Biochemist: The target is a bacterial CN hydrolase domain-containing protein, with this sequence: MNINLFQYNPSWEDKRKNKDKILSLLKGKIPTSSLLLFPEMTLTGFSMNTEKLAEEREGKSFQFFSELAKKFSTSIIAGIIEKDENNFFNTLIHINSSGDLISYYRKVHPFSYSDEDKYYRGGDKPVVTEIDDWKIGLSICYDLRFPELFRFYAKERVDLIINIANWPALRIEHWRSLLKARAIENQCYIAGVNRIGNDPNAVYNGFSSVFNPMGKEIISIGDEEKIITVEIDKEKVKQVREEFPFLEDIKLV

The starting minibinder has this sequence: MIDPDADVALLQQMPPEEQRRYLRRLAIIAAEYAAENGGDLTEFARMNMFPSPESLRRVLEQADR

Computed backbone of the complex, before any changes:
């Protein structure tokens, strides 16, 4: 499977400008089919302005990504600010190459230090989705600090866990170390996509990365606006788990 | 209490050019926040996981090095 990591600098709370920027960045760099990954809260940045920016799950932001998925014949994973009745969620959406909503994941662990837990309700369940026989566990940013979510995905024998993020630059070594650790201990690929630039509250420096089931860093994007394609191999996951059946010894979860 | 220099140690793990870029960007957004909030950086520090405004100031002081 080919994974395209979309590491970019969104304009703060400006969905129109960010849609135009995404189209511009894709215009000379046609992604390889299979999967295009965008950062957390893709079209807005990490905003608490839910009343202005929230949309129904299949609203205008979804429609934009649905059209992109069809245009490039690729699955898409992106972040939205979701409204559902009187509640707001930090939501990851999975769209297939036909533009259909396949699944969604609501961030289980809102980041209390930014007041995310005051403006957003936490999700209540892990989500496994599928692309071309790949079982994929979903996570968002701060979820990375909570190994029990990833261990749930390991018990489900997922092949890949995705984390989409706005992870601050000062703690980038936690981002890199935790992604690597989650790959090693759960014997799966980990793909993390982060933004660059700054918003009114934080500085970001990217390091969107892929780790293999043995913890090898296949790629890491530095502090630059870039789209990178990485090929990953489901057979590698199978081989590692067969040679080292460590997941059979899970006891506490 | 949290060590106000713990975040200076994290900064110092970056290559020197990355440290300079980070500090310049942080200083700009902190100054903009302060201008809109009467010089008060308490919430800005909290949102960035700095334990206190003092911890933030110690990180920003590295730009003078």
């Amino acid at each position: 499977m080919n994974i395209n990591l979309f590491q970019y600098n969104p304009s703060w709370e400006d969905k129109r400008k960010n849609k135009d920027k995404i189209l511009s960045l894709l215009k000379g760099k046609i992604p390889t089919s299979s999967l295009l990954l965008f950062p957390e809260m893709t079209l807005t940045g990490f905003s608490m302005n839910t009343e202005k920016l929230a949309e129904e799950r299949e609203g205008k932001s979804f429609q934009f990504f649905s059209e992109l998925a069809k245009k490039f014949s690729t699955s898409i994973i992106a972040g939205i600010i979701e409204k559902d009745e009187n509640n707001f969620f930090n939501t990851l959406i999975h769209i297939n190459s036909s533009g259909d909503l396949i699944s969604y994941y609501r961030k289980v662990h809102p980041f209390s230090y930014s007041d995310e837990d005051k403006y957003y309700r936490g999700g209540d369940k892990p989500v496994v989705t599928e692309i071309d026989d790949w079982k994929i566990g979903l996570s968002i940013c701060y979820d990375l600090r909570f190994p029990e979510l990833f261990r749930f995905y390991a018990k489900e024998r997922v092949d890949l866990i995705i984390n989409i993020a706005n992870w601050p630059a000062l703690r980038i070594e936690h981002w890199r170390s935790l992604l690597k650790a989650r790959a090693i201990e759960n014997q799966c690929y980990i793909a993390g996509v982060n933004r660059i630039g700054n918003d009114p509250n934080a500085v970001y420096n990217g390091f969107s990365s892929v780790f293999n089931p043995m913890g090898k860093e296949i790629i890491s994007i530095g502090d630059e606006e870039k789209i990178i394609t990485v090929e990953i191999d489901k057979e590698k996951v199978k081989q590692v788990r067969e040679e080292f059946p460590f997941l059979e010894d899970i006891k506490l979860v | 209490m949290i060590d106000p220099d713990a975040d200076v140690a994290l900064l110092q793990q970056m290559p020197p050019e990355e440290q300079r870029r980070y500090l310049r960007r942080l200083a700009i957004i902190a100054a903009e926040y302060a201008a809109e909030n009467g010089g008060d950086l308490t919430e800005f520090a909290r949102m960035n996981m700095f334990p206190s405004p003092e911890s933030l100031r110690r990180v920003l002081e590295q730009a003078d090095r």

Structural biologist: All the structures and binding effects I describe come from computational prediction, not laboratory measurement.

Biochemist: Explain what E43Q, in the binder's third helix, does to binding.

Structural biologist: It greatly enhances predicted binding, and this candidate becomes the baseline. E43 sits near the target's D115, putting two negative charges together. Glutamine is similar in size but neutral, and hydrogen-bonds to the backbone of target S114. Relief of the repulsion probably helps, even though the binder's R46 loses its salt bridge to D115.

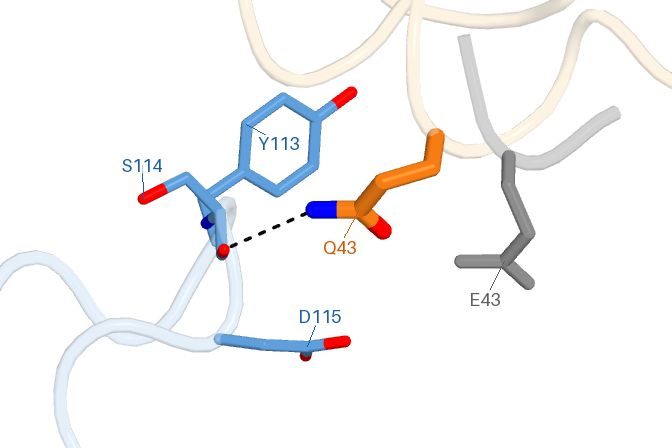
E43Q is shown with the old side chain in gray, the new one in orange, and target Y113, S114 and D115 in blue. Dashes in these pictures mark polar contacts in a single prediction; the text counts only contacts that most of the models share.

Biochemist: Assess whether F50V, in the loop after that helix, damages binding.

Structural biologist: It does; modelled binding suffers. F50 rests against target L170 and makes a backbone hydrogen bond to target Y113. Valine only grazes both, so it seems too short to stand in for the ring.

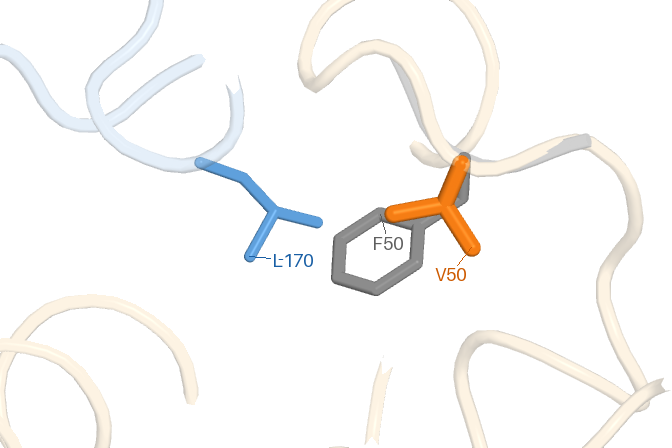
F50V is shown with target L170.

Biochemist: Does R21G, in the second helix, make the association less stable?

Structural biologist: No, predicted stability is about the same, and the baseline keeps R21. Glycine gives up the salt bridge to target D223 and makes no lasting contact. Meanwhile, the binder's R25 gains hydrogen bonds to target G197 and N198, which may compensate.

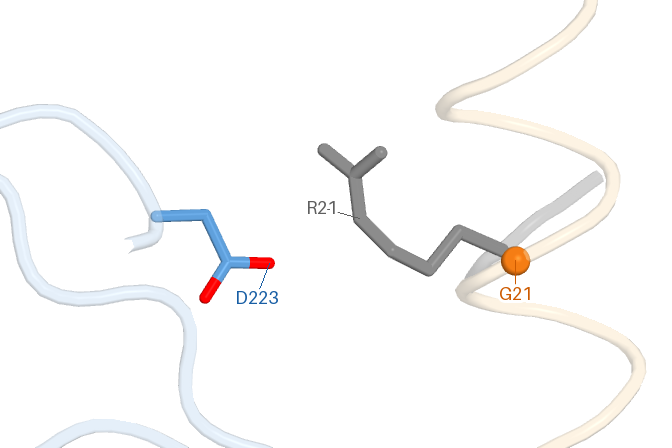
R21G is shown with target D223.

Biochemist: What does D7Y, in the first helix, do to binding?

Structural biologist: It severely impairs predicted binding. D7 lies against target L170 and forms a salt bridge with target R171, whereas tyrosine finds no steady partner. The binder's L10 and M14 now reach L170, but that apparently cannot make up for the lost charge pair.

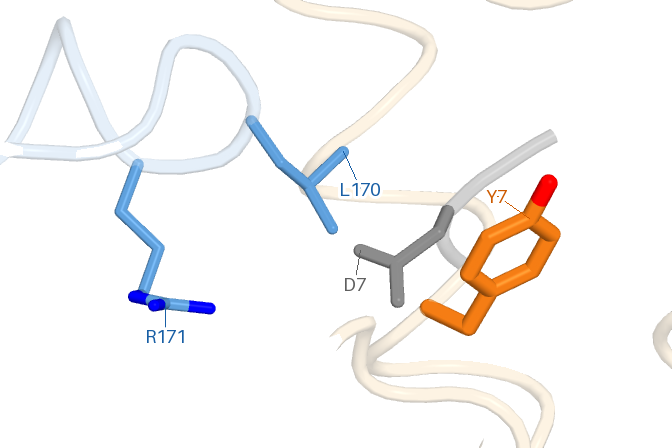
D7Y is shown with target L170 and R171.

Biochemist: Assess whether Y22R, in the second helix, damages binding.

Structural biologist: It does; computed binding suffers badly. Y22 covers a nonpolar patch formed by target A169, L170 and V203, which plausibly suits an aromatic ring better than a charged group. The arginine candidate cannot be placed reliably on the target, so its contacts are unknown.

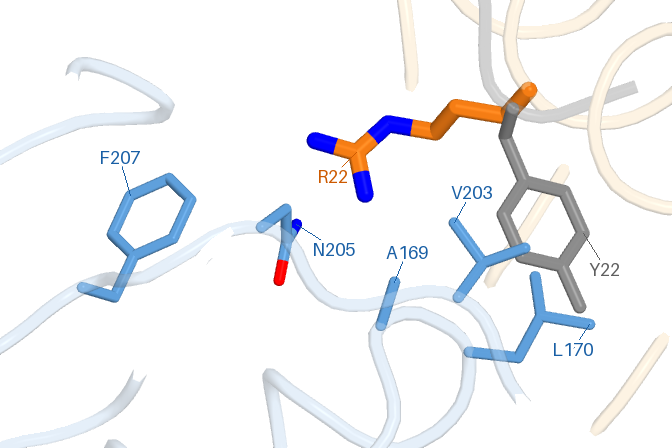
Y22R is shown with target residues including A169, L170 and V203.

Biochemist: Does M47Y, in the third helix, make the association less stable?

Structural biologist: Yes, much less stable in the prediction. M47 fits against the target's F46, S114 and N201. Tyrosine keeps the latter two but loses F46, and the binder's R21, Q43 and N48 each lose a polar contact. The large, rigid ring may disturb how the binder sits.

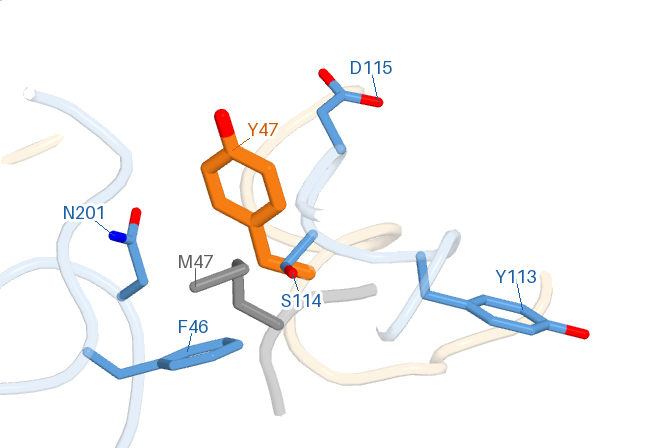
M47Y is shown with target residues including F46, S114 and N201.

Biochemist: Explain what M47F does at the same position.

Structural biologist: It impairs predicted binding, though less than tyrosine. Phenylalanine keeps methionine's partners and adds target A202, but the binder's N48 loses its own contact with A202, and its D7 comes away from target L170. Extra contact at one position may come at the expense of others.

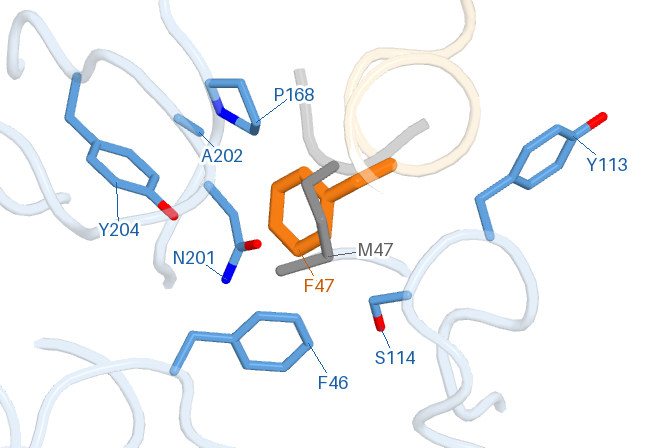
M47F is shown with target residues including F46, S114, N201 and A202.

Biochemist: Assess whether Q43T damages binding.

Structural biologist: It doesn't; modelled binding holds steady, and Q43 stays. Threonine loses the hydrogen bond to the backbone of target S114 and only brushes target D115. That suggests the earlier gain here owes more to removing the negative charge than to making that bond.

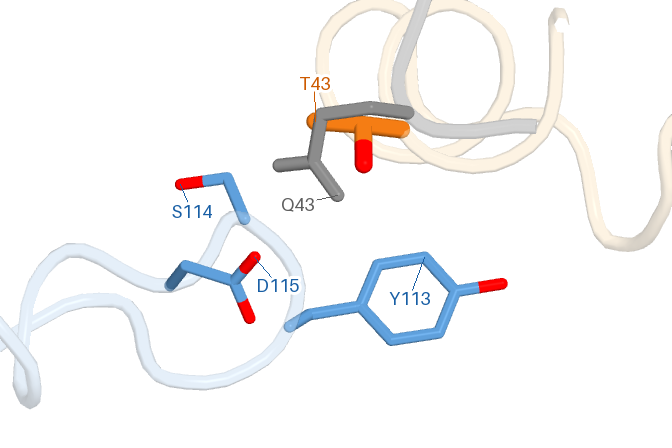
Q43T is shown with target Y113, S114 and D115.

Biochemist: Does M47T make the association less stable?

Structural biologist: Yes, predicted stability falls. Threonine retains contact with target S114 but loses target F46 and N201, while the binder's N48 lets go of target A202 and V203. Bulk therefore cannot be the whole story at 47; this short, branched side chain may lack the reach.

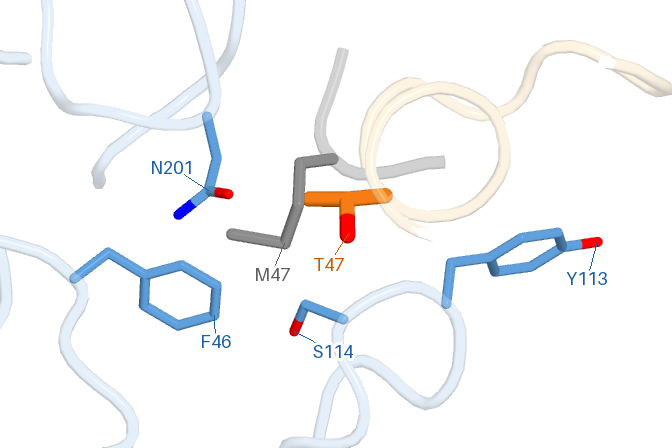
M47T is shown with target F46, Y113, S114 and N201.

Biochemist: Explain what R21Q, back in the second helix, does to binding.

Structural biologist: It leaves predicted binding essentially unchanged, and R21 stays. Like glycine, glutamine loses the salt bridge to target D223 and finds no lasting partner, while the binder's R25 again bonds to target G197 and N198. That salt bridge seems dispensable.

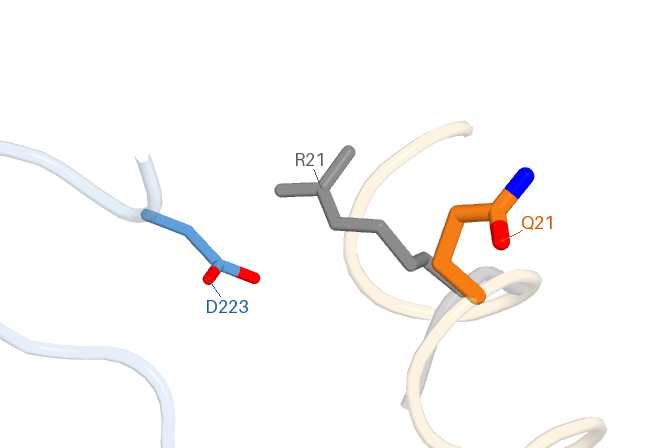
R21Q is shown with target D223.

Biochemist: Assess whether L26N, in the same helix, damages binding.

Structural biologist: It does; computed binding drops sharply. Leucine leans on target V203. Asparagine touches both V203 and target L170, but the binder's Y22 loses its packing against those same residues. A polar amide probably suits this greasy surface poorly and unsettles the nearby tyrosine.

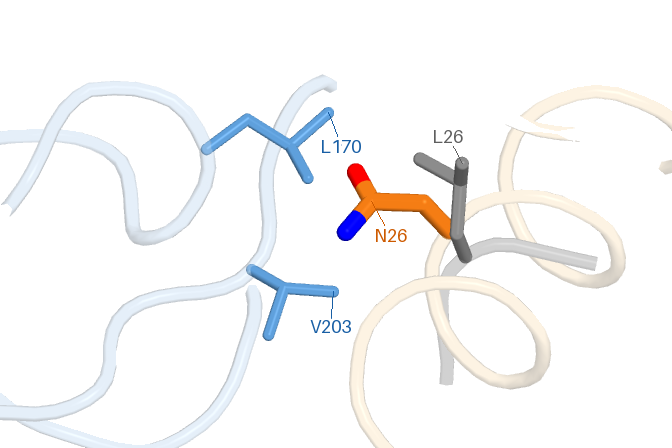
L26N is shown with target L170 and V203.

Biochemist: Does the loop substitution M49Q make the association less stable?

Structural biologist: No, expected stability is about level, and the baseline keeps methionine. Both side chains nestle against target F111, P168 and R171, with the same backbone hydrogen bond to R171. Glutamine adds a hydrogen bond to target R145, perhaps offset by the cost of taking its amide out of water.

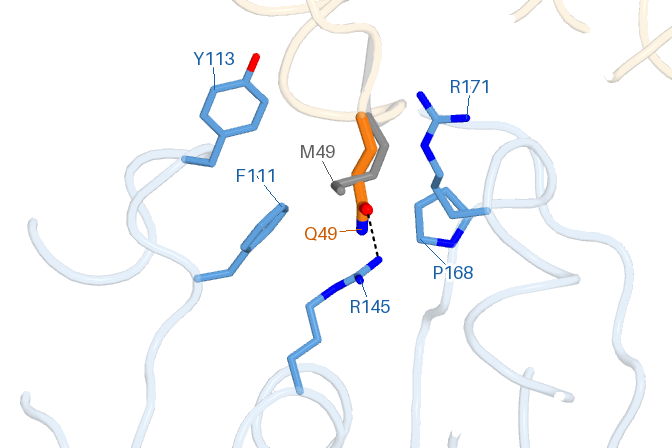
M49Q is shown with target residues including F111, R145, P168 and R171.

Biochemist: What does P51Y, in the same loop, do to binding?

Structural biologist: Predicted binding hardly changes, so P51 remains. Proline only skims target Y113 and R171, and tyrosine does no more despite its size. This position appears to lie at the fringe of the interface.

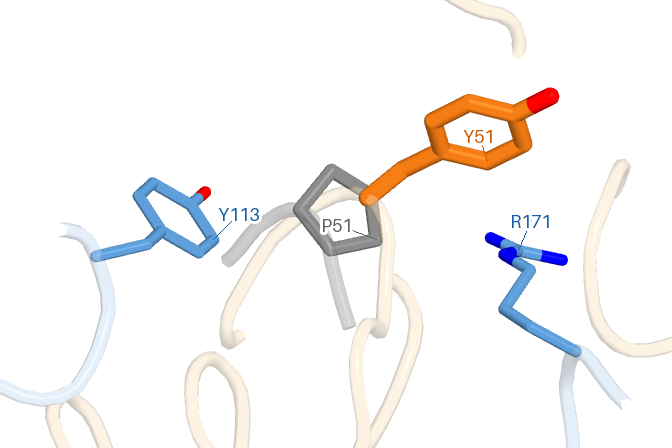
P51Y is shown with target Y113 and R171.

Biochemist: Assess whether the neighbouring substitution S52F damages binding.

Structural biologist: It does; modelled binding suffers greatly. Neither serine nor phenylalanine makes sustained contact with the target, so the contacts don't explain this. An effect on the binder's own loop shape is possible, but that is a guess.

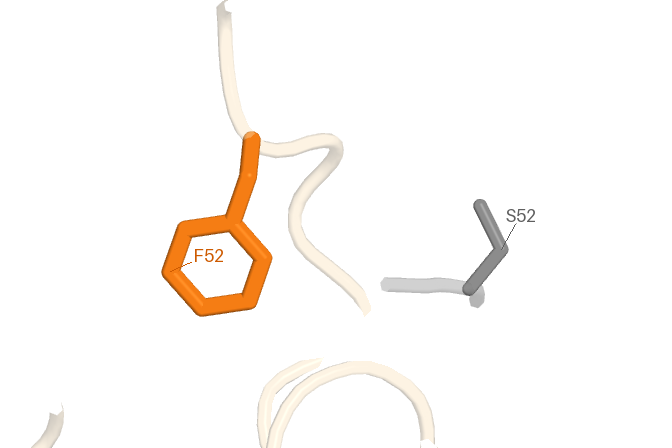
S52F is shown with the old binder laid onto the new pose and no target residue near enough to draw.

Biochemist: Does L11M, in the first helix, make the association less stable?

Structural biologist: Yes, the predicted association is far less stable. L11 presses against target L170, while methionine has no lasting contact. The binder's Q43 and F50 also lose their hydrogen bonds to target S114 and Y113, respectively. Since leucine and methionine are both hydrophobic, leucine's branched shape is probably what matters.

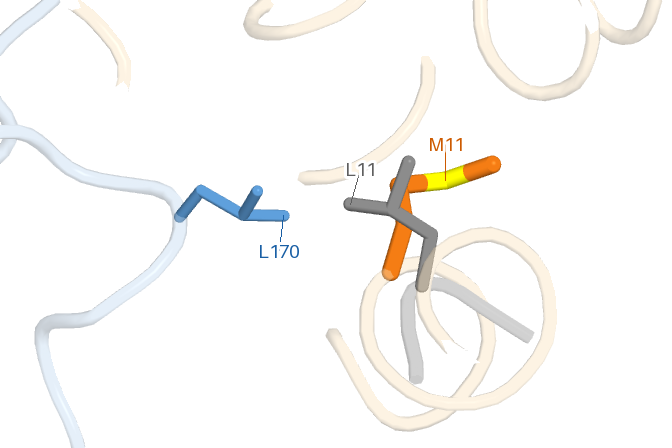
L11M is shown with target L170.

Biochemist: Explain what M47N does to binding.

Structural biologist: It enhances modelled binding, and this candidate is the new baseline, carrying E43Q too. Asparagine keeps contact with target N201 but gives up target F46 and S114, and the binder's Q43 loses its bond to S114. Those losses don't explain a gain. Possibly a compact amide reaches N201 without disturbing the binder's N48, which loses contacts when 47 is tyrosine, phenylalanine or threonine.

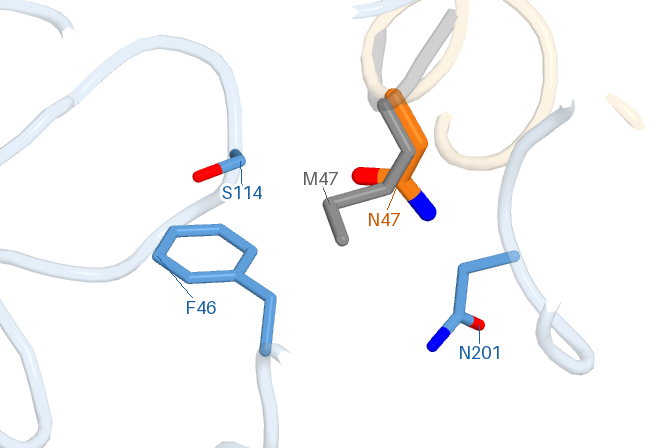
M47N is shown with target F46, S114 and N201.

Biochemist: Assess whether M14W, in the loop after the first helix, damages binding.

Structural biologist: It doesn't; predicted binding improves, and the substitution joins the baseline. Beforehand, M14 has no steady hold on the target, whereas tryptophan lies against target A169 and L170. Its broad ring likely covers more of that nonpolar patch. The binder's R21 also settles against target D223.

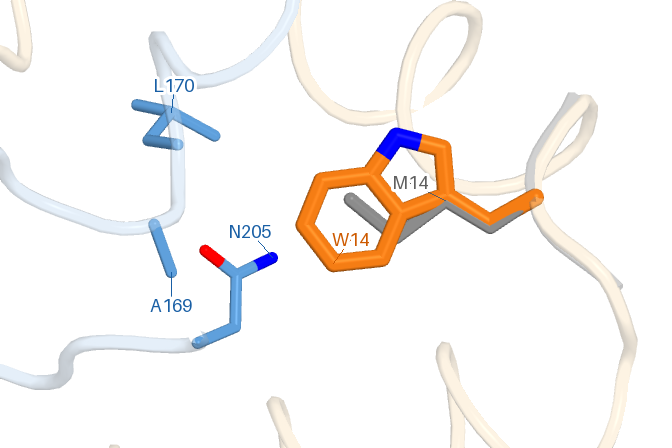
M14W is shown with target A169, L170 and N205.

Biochemist: Which candidate is best overall?

Structural biologist: The one combining E43Q, M47N and M14W. Its predicted binding is far better than the starting design's, and its interface is modelled with confidence. Its sequence is: MIDPDADVALLQQWPPEEQRRYLRRLAIIAAEYAAENGGDLTQFARNNMFPSPESLRRVLEQADR

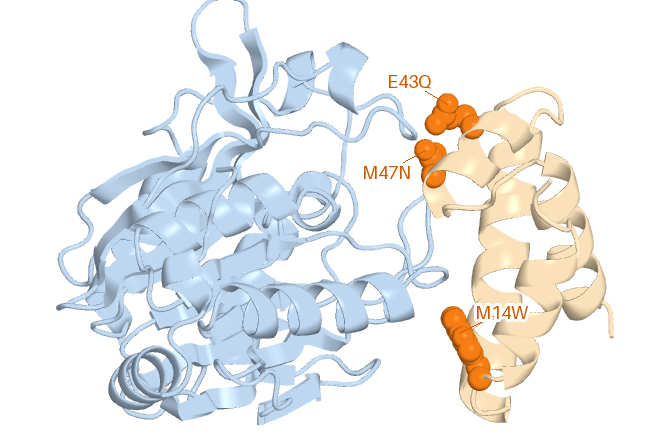
The final complex is shown with the target in pale blue, the binder in pale orange, and the side chains changed by M14W, E43Q and M47N as orange spheres.

Biochemist: What does this target want from a binder?

Structural biologist: The predictions favor well-fitted hydrophobic cover for the target's A169, L170 and V203, supplied by leucines at binder positions 11 and 26 and by the aromatic W14, Y22 and F50. They also favor aspartate at 7, opposite target R171. In the third helix, position 43 does better uncharged beside target D115, and 47 does best as asparagine against target N201, with the binder's N48 bonding to the target backbone. Position 49 accepts methionine or glutamine, while 21 and 51 tolerate the changes tried.

They argue against a negative charge at 43, an aromatic ring or threonine at 47, and, facing the nonpolar patch, a charged side chain at 22, a polar one at 26 or a smaller one at 50. Even mild-looking changes call for care, since replacing L11 with methionine, or the noncontacting S52 with phenylalanine, carries a large predicted cost.